# Redesigning a minibinder against a secondary thiamine-phosphate synthase enzyme

The target was a secondary thiamine-phosphate synthase enzyme from Coriobacteriales.

Target sequence: MTVYKGLVRVETLAGKPTYVDVTNEVADIVSWSGIREGVVHCISCHTTCAVYSQEFDHDMTPAGDTFMQADLSDGLDRVFPEQRDWKTYRYPGLRHFEEVEGWPDAEAYLPGGDRTLLWNGDAHLRSVLVGGSQTFEVAGGRLEMNGLASIFFVDFDRTRERTRKLRVVVMGE

Starting binder: MTEEEKFKEFEKEFKELEKNLDLKGKKQRKYAFRNFYKNLQKSYAILKAKEPELTGEELVKKIFKENKEGVLYFKALLKEKNQ

The two are predicted to dock like this:
């Protein structure tokens, strides 16, 4: 059995969830691995991001999300509304702010000491609900996706622009 | 022209649109364009598999028609920049 590891880097937006189709990048890593039969694991490196698959959706909003993704965001907004104040969620608590403020690079996370930039409890909860990893089959040396399916990485954290990482682990023979 | 050559012309057009978009002030536009472009690429692959009798020109024409609003939006952004 062989293990091959790759990484996909994803640029994300502040202000809204970012949905990124990573199917081709994952398929390329599978191809480069030389593994013909097995599985590929797509694993988010971040607790505010998720990985999922969806059917191809012909319709898109002007913002660049598929209708299904807009519907998903609307549904998640109803269950885990955007954190807009200290009352929306118990998280983050005072101890979390104190921990982050004490880091050597605290200014990178809290520019100007602005605690509202950690108001991302909705992003964490959405990530827990949707899930941080997905597994797909490798057959005939290729990523095997059913029909019209695509693999998406989503960043639910609206607070800052980020460069995110998706770990891609191919396992088999 | 072959189907592959027609799709290459289509890709060239969209790469020129991306290059000519004013991306300095509008990261949201870059995100939307990239996602729209990836969606068009998948639409082409799906349509080619579903209707193998279509020529490359017919495939591209149909994809543009099916995605008219997005195509017109990004083309309009290009024209505004060039004026």
């Amino acid at each position: 059995m062989t293990v091959y590891k790759g990484l996909v880097r994803v640029e994300t937006l502040a202000g809204k969830p970012t949905y990124v189709d990573v199917t081709n990048e994952v398929a390329d890593i599978v191809s480069w691995s030389g593994i013909r039969e097995g599985v590929v694991h797509c694993i988010s490196c971040h607790t505010t991001c998720a990985v999922y698959s969806q059917e191809f959706d012909h319709d898109m909003t002007p913002a660049g999300d598929t209708f299904m993704q807009a519907d998903l965001s609307d549904g998640l907004d109803r269950v885990f509304p955007e954190q807009r104040d200290w009352k929306t969620y118990r998280y983050p608590g005072l101890r979390h702010f104190e921990e982050v403020e004490g880091w050597p690079d605290a200014e990178a996370y809290l520019p100007g000491g602005d605690r509202t930039l950690l108001w991302n409890g909705d992003a964490h909860l959405r990530s827990v609900l949707v899930g941080g990893s997905q597994t797909f089959e490798v057959a005939g040396g290729r990523l095997e996706m059913n029909g019209l399916a695509s693999i998406f990485f989503v960043d639910f954290d609206r607070t800052r622009e980020r460069t995110r990482k998706l770990r891609v682990v191919v396992m088999g023979e | 022209m072959t189907e592959e050559e027609k799709f290459k012309e289509f890709e060239k057009e969209f790469k020129e649109l991306e290059k000519n978009l004013d991306l300095k002030g509008k990261k949201q536009r870059k995100y939307a364009f990239r996602n729209f472009y990836k969606n068009l690429q998948k639409s082409y692959a799906i349509l080619k598999a579903k209707e193998p009798e279509l020529t490359g020109e017919e495939l591209v024409k149909k994809i543009f028609k099916e995605n008219k609003e997005g195509v017109l939006y990004f083309k309009a952004l290009l024209k505004e920049k060039n004026q």

All structures and binding outcomes here were computed, not measured.

## Round 1: N39L and S43H

On the binder's second helix, N39 packed against target F56 and M60, while S43 grazed F56. Substituting both gave a worse predicted binder. No reliable pose emerged, so neither substitution could be singled out, and the starting design remained the parent.

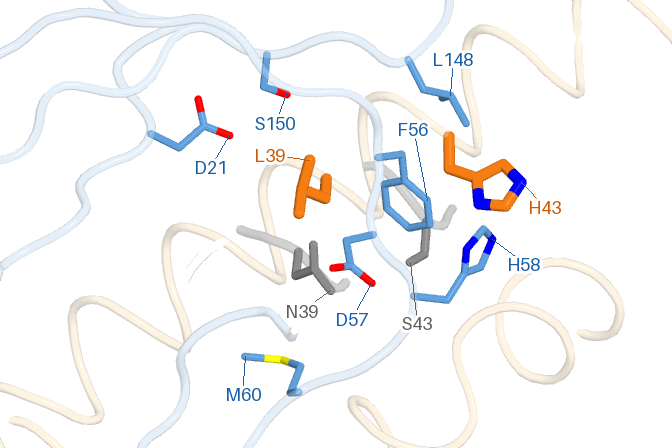
N39L and S43H near target F56, H58 and M60, with old side chains gray, new ones orange and target residues blue. In every panel, a dashed line is a polar contact in that particular model; the description keeps to bonds found in a majority of the models.

## Round 2: E9L and F74Y

Neither E9, on the binder's first helix, nor F74, on its third, touched the target steadily. With these substitutions, predicted binding rose, and the variant became the parent. L9 made no steady contact, but Y74 packed on target T61, P62 and F67. Binder L21 also reached P62, and binder R34 formed a salt bridge with target E25. The pose seems to have shifted, though the contacts did not reveal which substitution moved it.

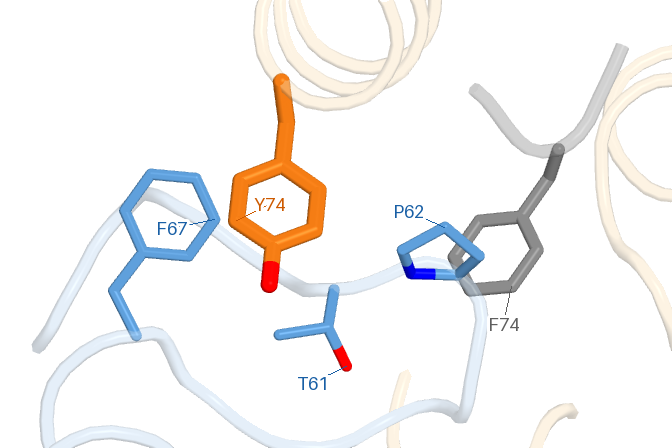
F74Y beside target T61, P62 and F67, with the old binder laid onto the new pose.

## Round 3: K27I and F36L

On helix 2, binder K27 formed a salt bridge with target E161, and F36 lay against target M60 and G64. The verdict on this pair was likely much worse binding, and the parent stayed. The complex could not be modelled reliably. Isoleucine cannot pair with a carboxylate and leucine is smaller than phenylalanine, so either could have contributed.

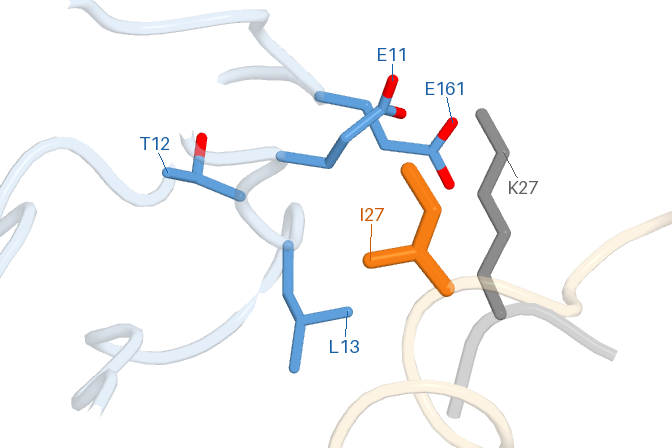
K27I near target L13 and E161.

## Round 4: R34I and N39M

Binder R34 paired with target E25, while N39 packed on target F56 and M60 and now hydrogen-bonded to the D57 backbone. Under these substitutions, predicted affinity fell, so they were dropped. I34 had no steady contact. M39 kept the packing and added target T66 but lost the hydrogen bond, suggesting that extra nonpolar contact did not repay the lost polar interactions.

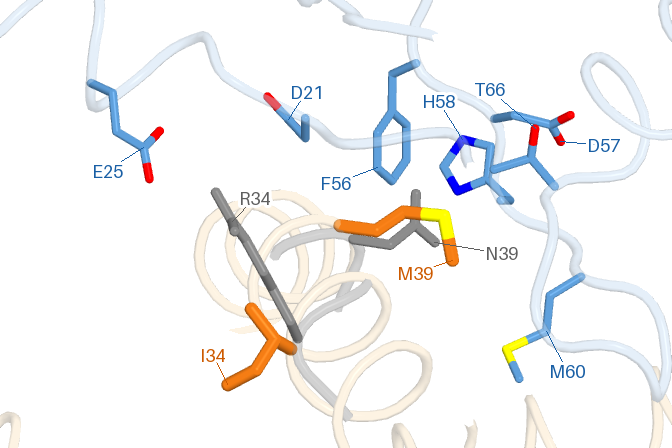
N39M and R34I with target E25, F56, D57 and M60.

## Round 5: L23V and Y31W

Binder loop residue L23 only brushed target P62. Y31, on helix 2, packed on target L13 and T18 and hydrogen-bonded to K16, D65 and the Y19 backbone. The pair was a large predicted step backward from the parent and was discarded. There was no dependable pose, but I suspect Y31W, since tryptophan is bulkier and lacks the hydroxyl that can both donate and accept hydrogen bonds.

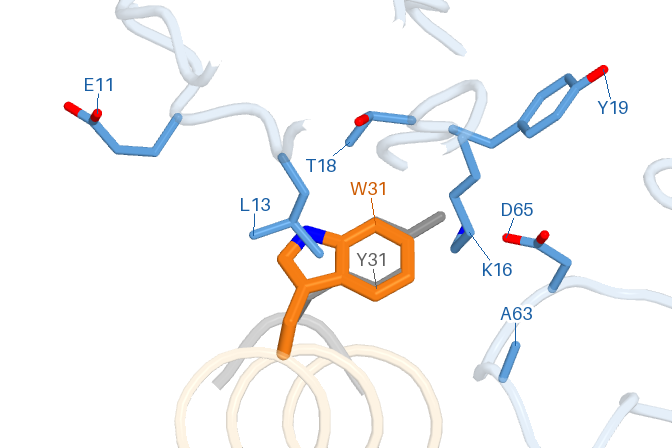
Y31W among target L13, K16, T18, Y19 and D65.

## Round 6: R34M and N39I

These substitutions again replaced the binder's partners for target E25 and the D57 backbone. The result was a worse predicted binder, and the parent was kept. M34 found no steady partner, while I39 packed on target F56, H58 and T66 without a hydrogen bond. As in round 4, binder I46 also lost target F56, so the disturbance apparently spread along the helix.

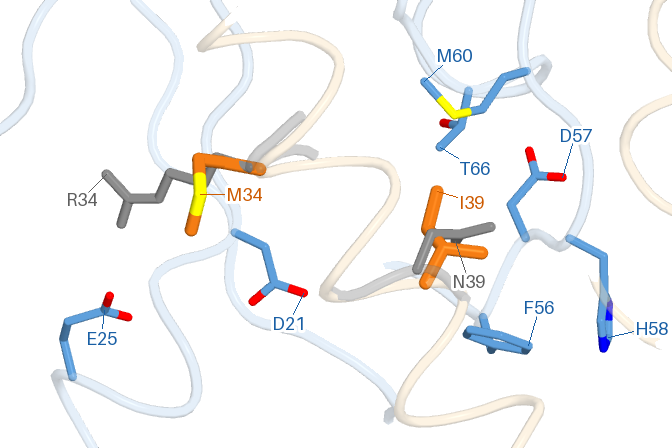
N39I and R34M with target E25, F56, H58 and T66.

## Round 7: A32I and S43N

On helix 2, binder A32 barely reached target A63 and G64, and S43 skimmed target F56 and H58. Predicted binding rose sharply, making this the new parent. I32 packed on A63 and G64, and N43 on F56. Binder D22 also gained target A63, and binder Y73 gained target F67. Both larger side chains plausibly filled gaps. The R34 salt bridge disappeared, so it was evidently dispensable here.

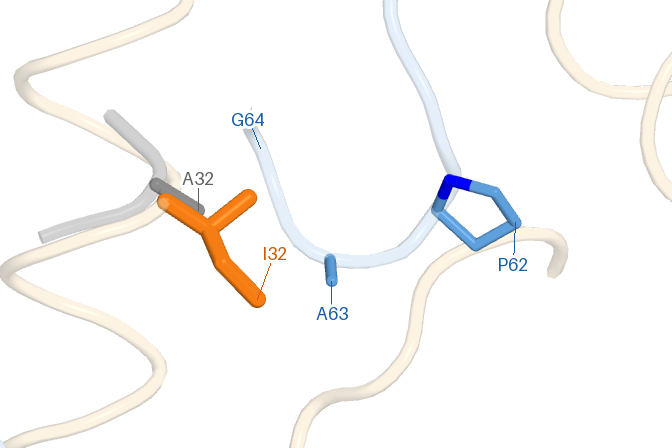
A32I beside target P62, A63 and G64.

## Round 8: I46F and Y74R

Binder I46, on helix 2, packed on target F56, and Y74 covered target T61, P62 and F67. The likely outcome was much worse binding, and neither substitution was kept. F46 lost steady contact, while R74 held P62 and F67 but not T61. The ring may have fitted poorly at 46, or a charge may have suited the largely nonpolar patch badly.

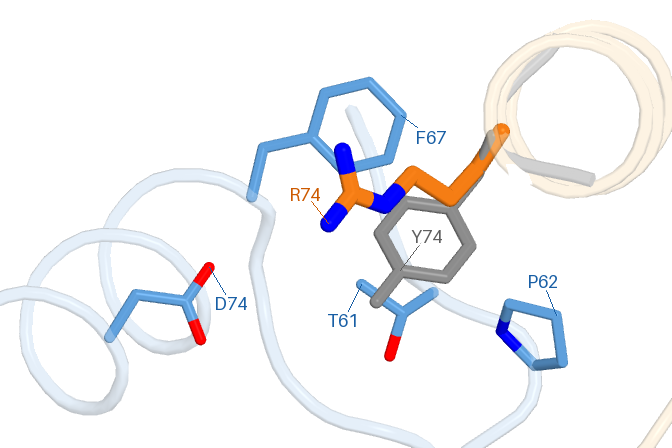
Y74R near target T61, P62, F67 and D74.

## Round 9: K38R and N39F

Binder K38, on helix 2, packed on target D21, hydrogen-bonded to its backbone and paired with E25. Its neighbor N39 bonded to the target's D57 backbone. Modelled affinity dropped steeply, leaving the parent in place. R38 kept both polar interactions but lost the packing. F39 lay on target F56, H58 and M60 without the hydrogen bond. Binder V71 and Y73 lost their contacts too, perhaps because the added bulk displaced the binder.

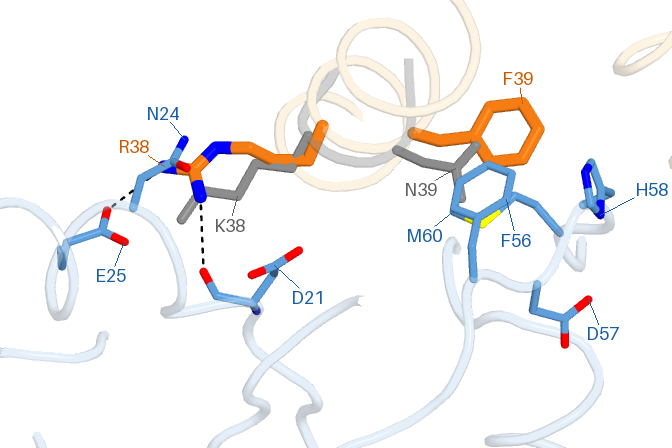
N39F and K38R with target D21, E25, F56, H58 and M60.

## Round 10: F36L and Y73V

Binder F36 rested on target M60 and G64, and Y73, on helix 3, on target F67. This was a predicted step backward, and the parent stood. L36 kept only M60, and V73 had no steady contact. The shorter side chains probably could not span the gaps that the rings had bridged.

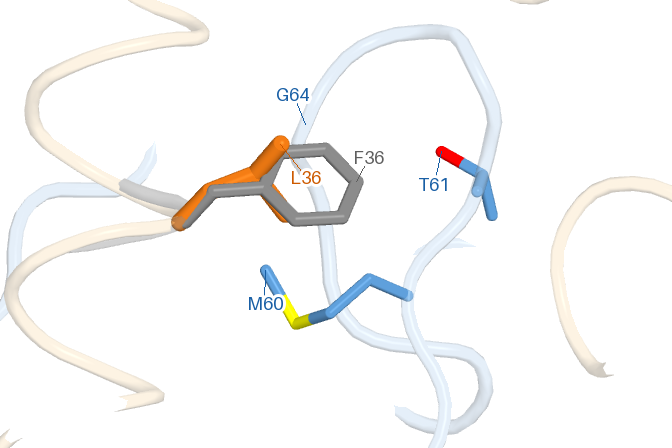
F36L near target M60 and G64.

## Round 11: E16K and N67Y

Binder E16, on helix 1, had no steady contact, and N67, on helix 3, lightly touched target H58 and M60. The substitutions gave a better predicted binder, which became the parent. Binder K16 still made no steady contact, whereas Y67 packed on M60. A ring against methionine is the likelier explanation, although the charge reversal may have helped near this acidic surface.

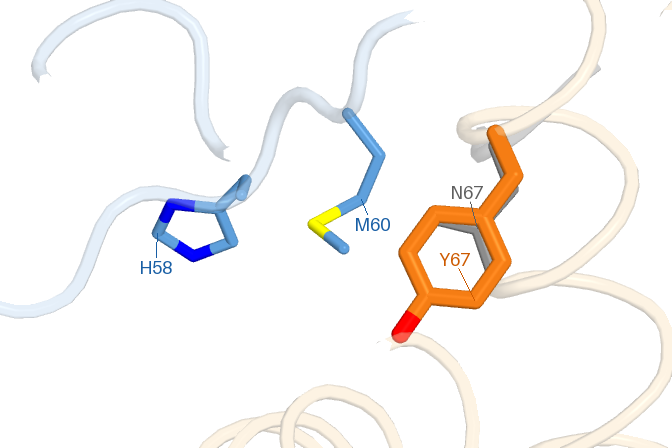
N67Y beside target H58 and M60.

## Round 12: L21A and K38Y

Binder loop residue L21 packed on target P62, and K38 engaged target D21 and E25. Predicted binding fell sharply, and the parent was retained. A21 scarcely reached P62. Y38 packed on target D21, N24 and E25 and hydrogen-bonded to E25, but lost the salt bridge and the backbone bond. Binder R34 took over both, yet that apparently did not offset the combined changes.

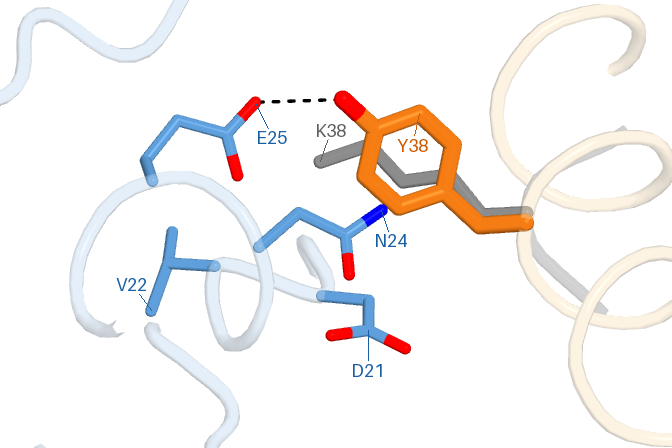
K38Y among target D21, N24 and E25.

## Round 13: Q28E and Y74F

Binder Q28, on helix 2, grazed target L13, while Y74 sat on target T61, P62 and F67. The verdict was likely no change in binding, so the parent stayed. E28 remained peripheral, and F74 kept the patch and added target A70. The hydroxyl thus seemed unnecessary here, leaving the gain in round 2 without a simple explanation.

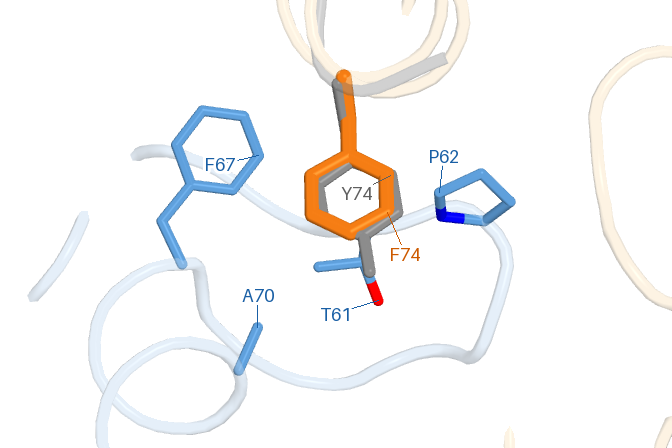
Y74F against target T61, P62, F67 and A70.

## Round 14: L21A and N39S

Binder L21 touched target P62, and N39 touched target F56, M60 and the D57 backbone. Predicted affinity dropped a long way, and the variant was set aside. A21 again hardly met P62, and S39 retained only M60. Serine is polar but was probably too short to replace asparagine, though L21A may have shared the blame.

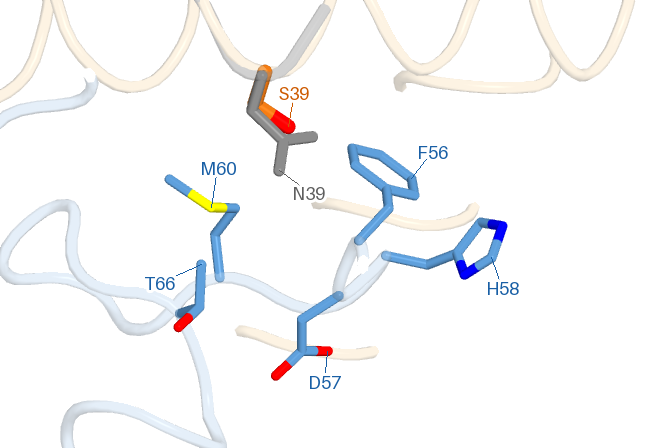
N39S near target F56, D57 and M60.

## Round 15: Y67F and Y74V

Binder Y67 packed on target M60, and Y74 on target T61, P62 and F67. In predicted binding, the pair was neither a gain nor a loss, and the parent was kept. Both new side chains preserved those contacts, suggesting that position 67 needed no hydroxyl and position 74 not even a ring.

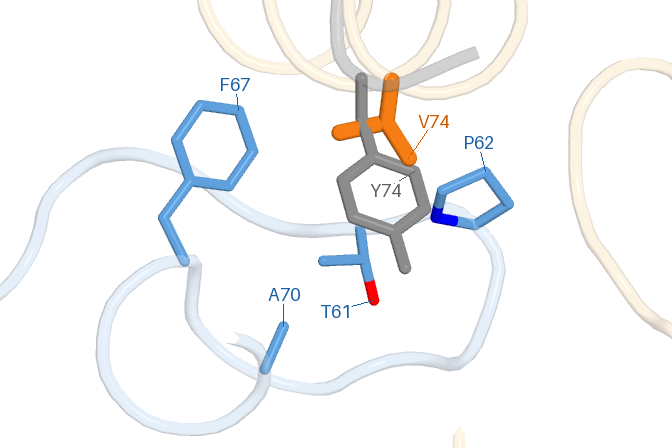
Y74V against target T61, P62 and F67.

## What the target wants

The best design came from round 11. It carried E9L, E16K, A32I, S43N, N67Y and F74Y, and was predicted to bind far better than the start, with a confidently modelled interface.

Final binder: MTEEEKFKLFEKEFKKLEKNLDLKGKKQRKYIFRNFYKNLQKNYAILKAKEPELTGEELVKKIFKEYKEGVLYYKALLKEKNQ

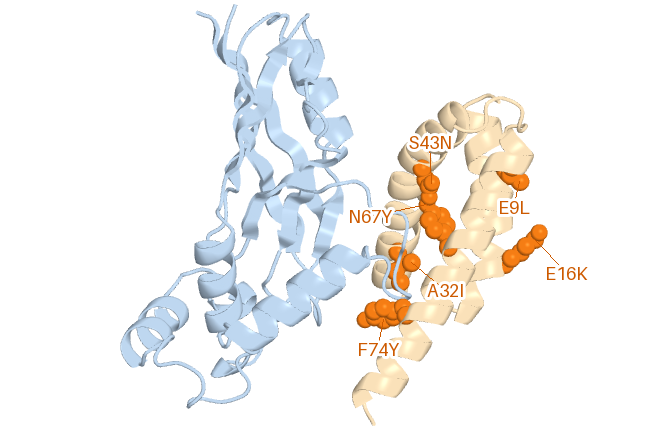
The final complex, with the target pale blue, the binder pale orange and side chains that differ from the start as orange spheres.

Because substitutions came in pairs, the preferences at individual positions are inferences. The predictions favor keeping the polar anchors of binder helix 2: K27 for target E161, Y31 for target K16, Y19 and D65, and K38 for target D21 and E25. Binder N35 and K42, never varied, add hydrogen bonds to the target backbone. At binder position 39 they favor asparagine, which both packs and reaches the target's D57 backbone; every variant replacing it fared worse.

Around these anchors, the predictions favor close packing on the target's F56 to F67 stretch. That means binder L21 on P62, I32 on A63 and G64, F36 and an aromatic residue at 67 on M60, N43 and I46 on F56, and Y73 on F67. Binder position 74 accepts tyrosine, phenylalanine or valine. The changes to avoid are trading the polar anchors for hydrophobic bulk, shortening binder residues 21, 36 or 73, and possibly placing a ring at 46 or a charge at 74.